Client: The target is the endoribonuclease YbeY from Gammaproteobacteria.

Target sequence: MSIELDIQQAELLSDWSLTNVVQQMLDDLLQQLQAEQTYVCAVCLVDEATSAEMNNQYRHKQGATNILSFPYEAMPGVETNLLGDLIICAEVVLAEASAQNKTLEQHMSHLLVHGVLHLLGYDHVTDEQAEIMEQLEIATLAKAGFPNPYLQIDH

Starting nanobody: QVQLQQSGGGLVQAGGSLRLSCAASGRFFFLYIMGWFRQAPGKEREFVGGISRLGVETTYADSVRGRFTISRDDAKATVYLQMNSLKPEDTAVYYCATADPTRRRVPSQSDLIWGQGTQVTVSS

Consultant: Every structure and outcome here is a computed prediction, untested by experiment.

Client: Numbering the nanobody sequentially, what happens with Y32->P and L112->H?

Consultant: The variant ranks far lower than the starting design. Originally, Y32 in CDR1 hydrogen bonds to target Y58, and L112 in CDR3 rests against target M75 and P76. Proline cannot make that bond and histidine is more polar than leucine, so either could hurt, but the new binding arrangement is too uncertain to inspect.

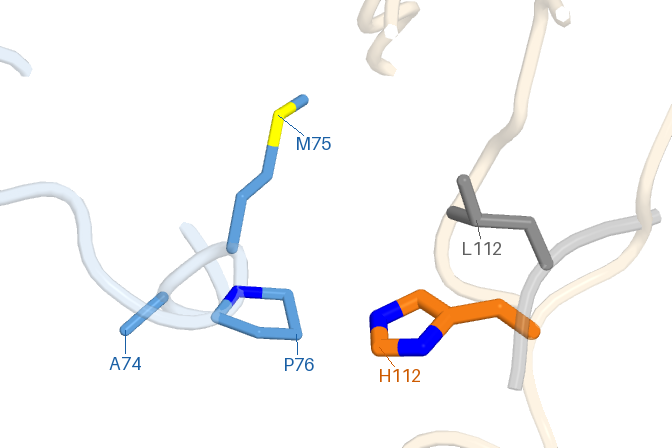
L112->H is shown near target A74, M75 and P76, with the old side chain gray, the new one orange and target residues blue. Here and below, any dashes link polar atoms that lie close in one sampled model; the description keeps to bonds found in a majority of the models.

Client: What about R103->M with S108->R, both in CDR3?

Consultant: The ranking is essentially unchanged, so the starting design remains the current lead. Before and after, position 103 only grazes target P71 and E73, and position 108 grazes target P76. Such marginal contact may explain the tolerance, although binder V106 does lose its contact with P76.

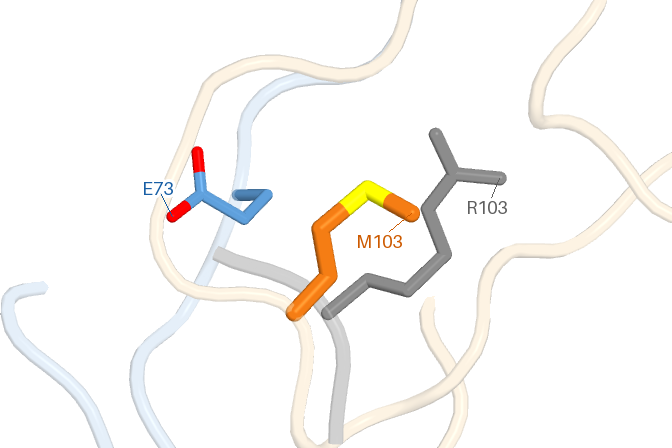
R103->M is shown beside target E73.

Client: How do F28->Y and G35->T fare?

Consultant: They come out far behind in the prediction, with no reliable placement of the nanobody. In the current lead, F28 of CDR1 lies against target helix residues E53, M54, Q57 and Y58, while G35 skims target M75. An added hydroxyl or a crowded position 35 could be responsible.

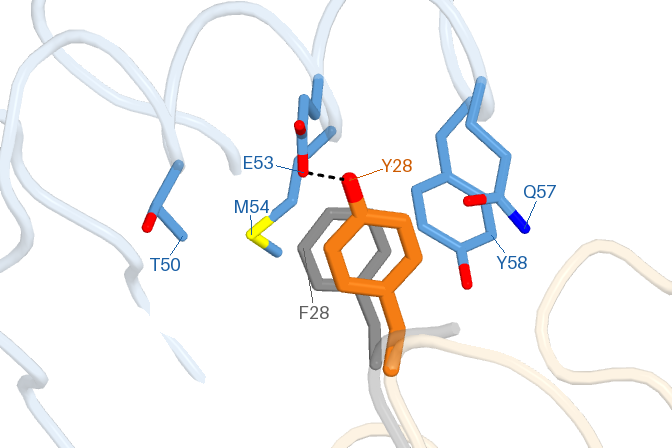
F28->Y is shown with target T50, E53, M54, Q57 and Y58.

Client: And R104->L with L112->I?

Consultant: This pair is expected to reduce affinity sharply. In CDR3, R104 contacts target P71 and hydrogen bonds to the backbone of target L119, which a leucine side chain cannot do. Isoleucine keeps position 112 hydrophobic but branches differently, perhaps fitting target M75 and P76 less well. Without a dependable structure, both ideas are conjecture.

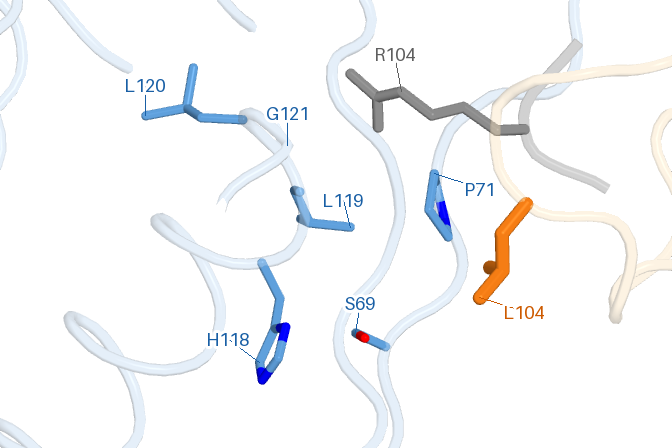
R104->L is shown near target P71, H118 and L119.

Client: Suppose F28->Y is paired with P107->V?

Consultant: That ranks lower, and the modelled complex is again unreliable. P107 in CDR3 only brushes target P76, but replacing a proline can loosen a loop. Disturbing the contact between binder F28 and the target helix is also possible.

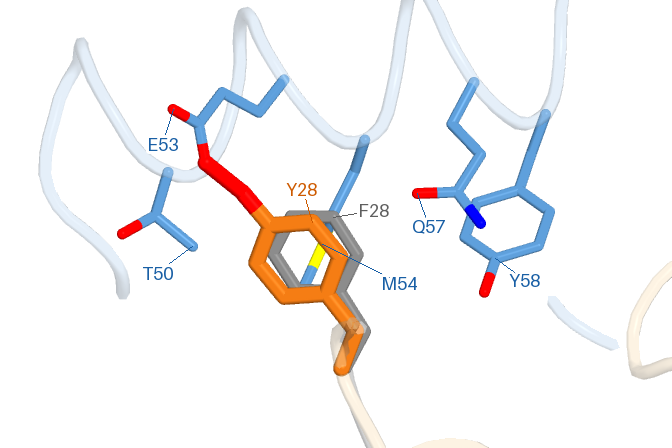
F28->Y is shown among target E53, M54, Q57 and Y58.

Client: And F28->Y with G35->Q?

Consultant: It falls far behind in the prediction, with no trustworthy arrangement. Glutamine needs much more room than the glycine near target M75. Tyrosine at 28 has now lost with different partners, suggesting that the helix prefers phenylalanine, though this substitution is never tested alone.

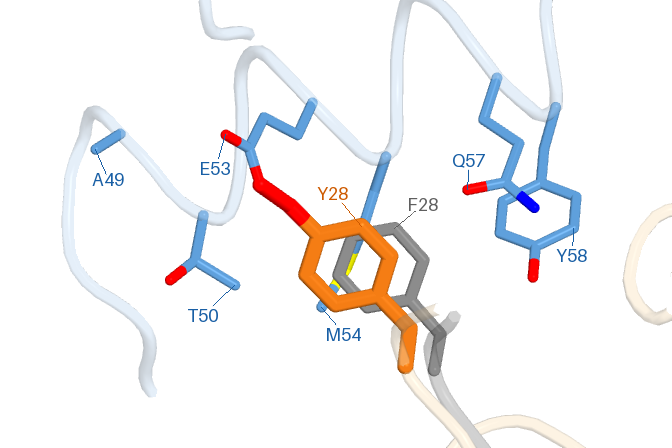
F28->Y is shown alongside target A49, T50, E53, M54, Q57 and Y58.

Client: What do I33->L, R105->G and V106->Q do together?

Consultant: They are expected to enhance affinity, and this variant becomes the current lead. In CDR1, L33 keeps isoleucine's contacts with target Y72 and M75 and trades E73 for A74. In CDR3, R105 scarcely reached target E73, whereas G105 hydrogen bonds to it through its own backbone.

Valine at 106 simply leaned on target E73 and P76. Q106 bonds to E73 through its backbone, reaches the backbone of target A74, M75 and V78 with its side chain, and still touches P76. Pairing up the exposed polar groups of this target loop plausibly helps, but the substitutions share the credit.

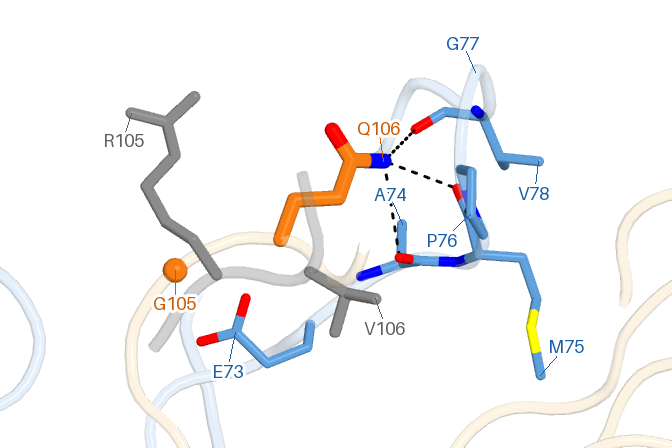
V106->Q and R105->G are shown against the target loop from E73 to V78.

Client: From there, what about R53->H, L54->R and G105->D?

Consultant: The variant ranks about level, so the current lead stays. In CDR2, histidine gives up R53's salt bridge to target D85 and its bonds to the backbone of target F70 and P71. It instead hydrogen bonds to D85 and contacts target Y72 and L82.

R54 loses leucine's contacts with target Q8 and C44 but forms its own salt bridge to D85, which may compensate. In CDR3, D105 loses the backbone bond to target E73.

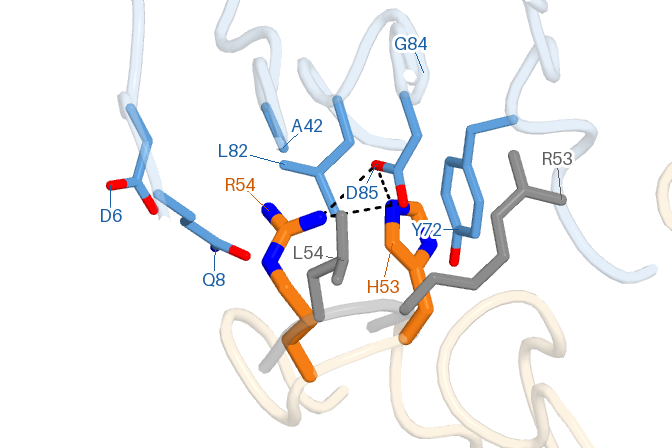
L54->R and R53->H are shown with target Q8, A42, Y72, L82 and D85.

Client: How about P101->L with S108->R?

Consultant: Predicted affinity drops steeply, and the nanobody's position becomes uncertain. P101 in CDR3 sits against target Y58, while S108 is peripheral. Since S108->R appeared in a neutral variant earlier, I suspect the loss of proline's compact, rigid ring, though the background sequence now differs.

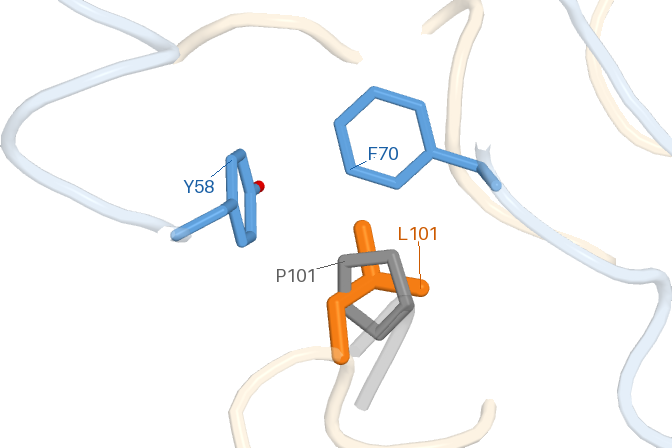
P101->L is shown beside target Y58 and F70.

Client: What if S108->R comes with V56->E?

Consultant: That comes out behind in the prediction. V56 in CDR2 touches target D6 and L82, but glutamate keeps no consistent contact, perhaps because D6 repels it and L82 favors a nonpolar neighbor. R108 remains at the fringe of target P76, and framework F47 loses contact with target M75.

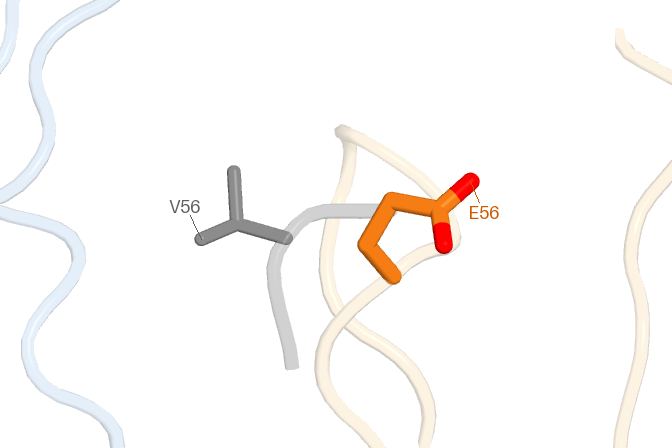
V56->E is shown with the old binder laid onto the new pose and no target residue close enough to draw.

Client: And R53->H, E57->L and P107->M?

Consultant: This variant ranks much lower. H53 hydrogen bonds to target D85 but loses arginine's salt bridge and bonds to the target backbone, and this time no arginine at 54 supplies a replacement bridge. Also in CDR2, L57 gains target V40 and keeps L82, but forfeits glutamate's hydrogen bond to target T80.

M107 adds target A74 to proline's contact with E73, while binder L54 loses its backbone bond to target Q8. The lost polar interactions may outweigh the added packing.

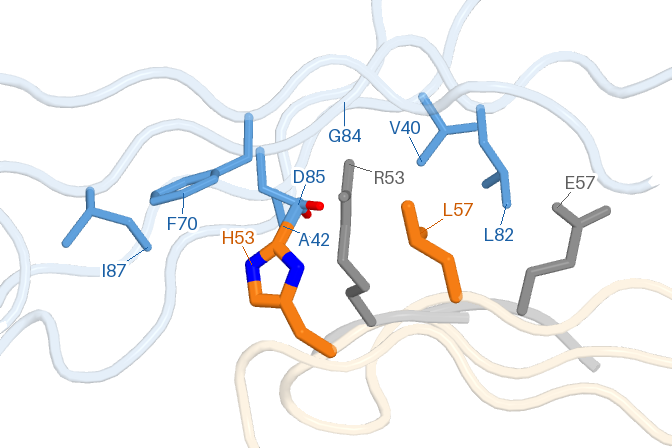
R53->H and E57->L are shown near target V40, F70, L82 and D85.

Client: What comes of P107->L with Q109->E?

Consultant: The pair is expected to enhance affinity substantially and becomes the current lead. In CDR3, L107 keeps the contact with target E73, adds A74, and forms a backbone-to-backbone hydrogen bond with A74. Unlike proline, leucine has a backbone NH to donate. Binder R103 also gains a backbone bond to E73, while E109 has less contact with target P76 than glutamine had.

Position 107 looks the likelier contributor, but it is not isolated. Valine and methionine also have that NH and appeared in losing variants, so removing proline is no guarantee.

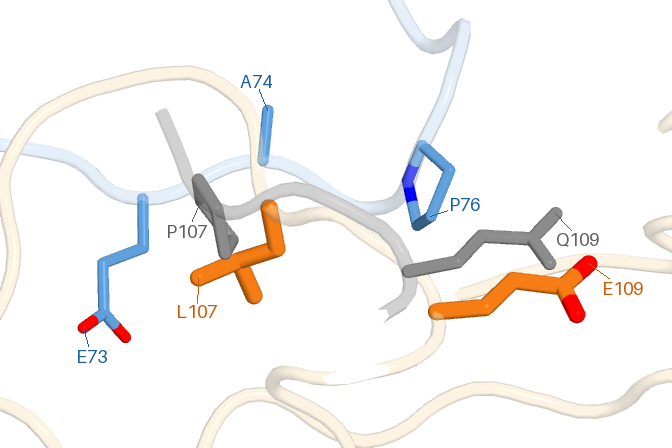
P107->L and Q109->E are shown with target E73, A74 and P76.

Client: How does P101->K with G105->R compare?

Consultant: It ranks far below the current lead. G105 now makes backbone hydrogen bonds with target Y72 and A74, and arginine retains only the A74 bond. K101 touches target F70 as well as Y58, but places a charge against aromatic rings and removes proline's rigidity. Either substitution could unsettle CDR3, where R104 also loses contact with target P71.

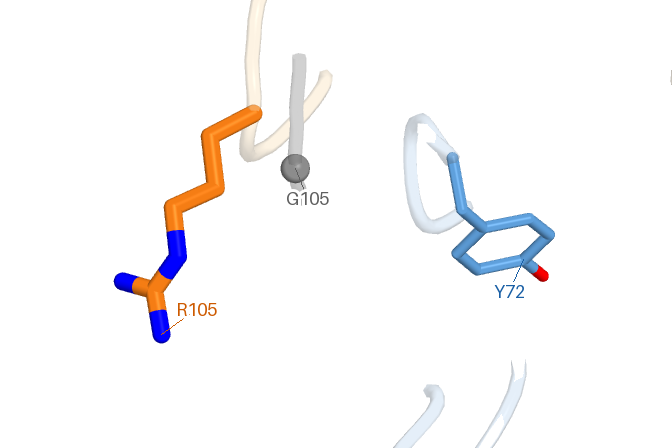
G105->R is shown beside target Y72.

Client: And R104->A with G105->F?

Consultant: A large reduction in affinity is expected. A104 loses arginine's contact with target P71 and its bond to target L119. F105 loses the backbone bonds to target Y72 and A74, leaving only a glancing touch on E73. Glycine may best allow this close backbone approach, although aspartate was tolerated in a different combination before L107 arrived.

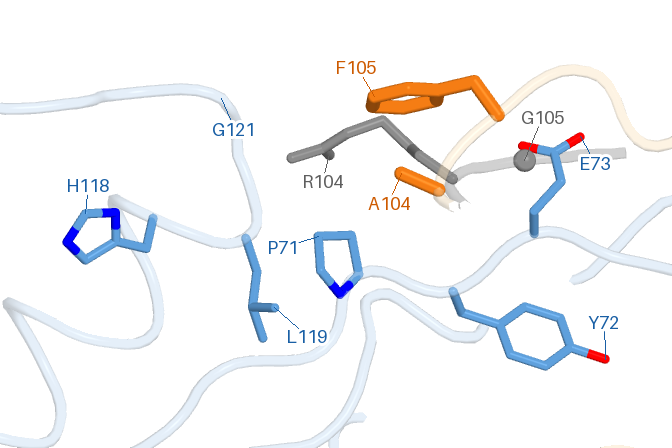
R104->A and G105->F are shown near target P71, Y72, E73 and L119.

Client: What about L54->F with R103->Y?

Consultant: The prediction puts it behind. F54 contacts the same target strand residues as leucine, Q8, A42, C44 and D85, but loses the backbone bond to Q8, perhaps because the ring takes more room. Y103 gives up arginine's packing and backbone bond with target E73, and binder L33 and R53 lose their interactions with E73 too.

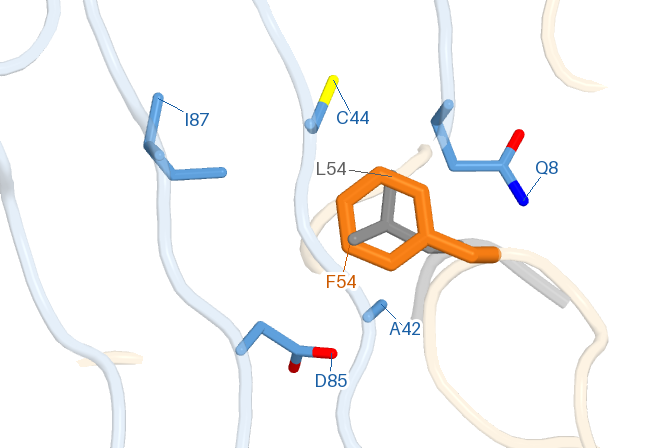
L54->F is shown with target Q8, A42, C44, D85 and I87.

Client: And R103->L with R104->P?

Consultant: This variant comes out ahead in the prediction and becomes the current lead. L103 loses the backbone bond to target E73 and makes only faint contact, while P104 keeps target P71 but drops the L119 bond. Elsewhere, binder F28 and T102 regain target Y58, and Q106 exchanges a bond to the backbone of target G77 for one to M75.

The local contacts do not explain the gain. Proline may hold CDR3 in a suitable shape, which leucine and alanine at 104 would not enforce.

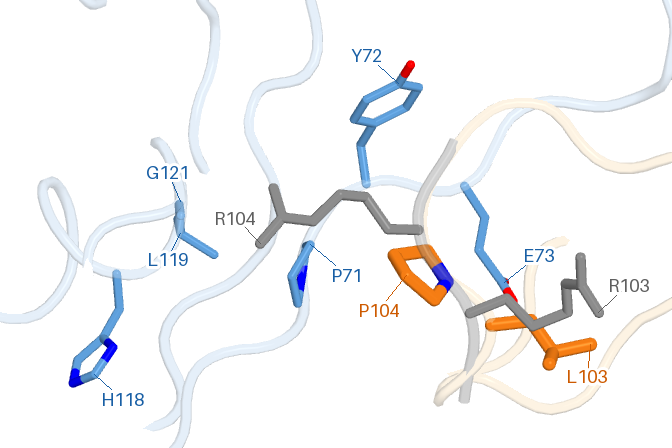
R104->P and R103->L are shown near target P71, Y72, E73 and L119.

Client: What do S108->Y and L112->Y do?

Consultant: They rank far lower. Y108 loses even serine's light touch on target P76, and Y112 keeps P76 but loses target M75. Binder G105 also loses its backbone bonds to target Y72 and A74, suggesting that the bulky rings disturb how CDR3 meets the target loop.

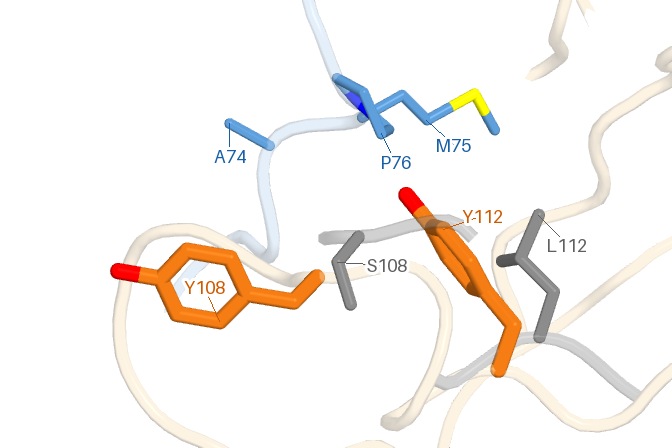
L112->Y and S108->Y are shown with target A74, M75 and P76.

Client: Which design is best overall?

Consultant: The one carrying I33->L, R103->L, R104->P, R105->G, V106->Q, P107->L and Q109->E. It ranks far above the start, with a confidently predicted interface.

Final sequence: QVQLQQSGGGLVQAGGSLRLSCAASGRFFFLYLMGWFRQAPGKEREFVGGISRLGVETTYADSVRGRFTISRDDAKATVYLQMNSLKPEDTAVYYCATADPTLPGQLSESDLIWGQGTQVTVSS

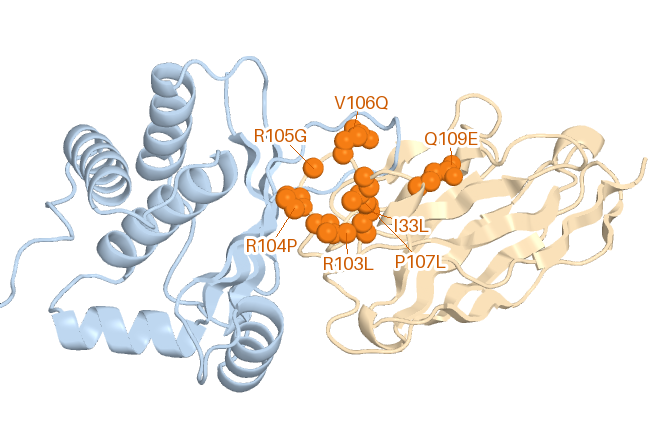
The final complex is shown with the target pale blue, the binder pale orange and the changed side chains as orange spheres.

Client: So what does this target want from a binder?

Consultant: The predictions favor a CDR3 that hydrogen bonds to the target backbone from Y72 to M75, using glycine at 105, glutamine at 106 and leucine at 107, with proline at 104 against target P71. They also favor hydrophobic cover for target M75 from binder L33, F37, F47 and L112.

On the target helix, the preferred arrangement has binder F28 across M54 and Y58, L31 and P101 against Y58, and R27 paired with E53. In CDR2, it has a positive charge facing target D85, supplied by R53, modest nonpolar side chains at 54 and 56, and E57 bonding to target T80.

The predictions argue against tyrosine at 28, larger residues at 35, an acid at 56, arginine or phenylalanine at 105, and replacing P101 or L112. Every variant combines substitutions, so each single-position preference remains an inference.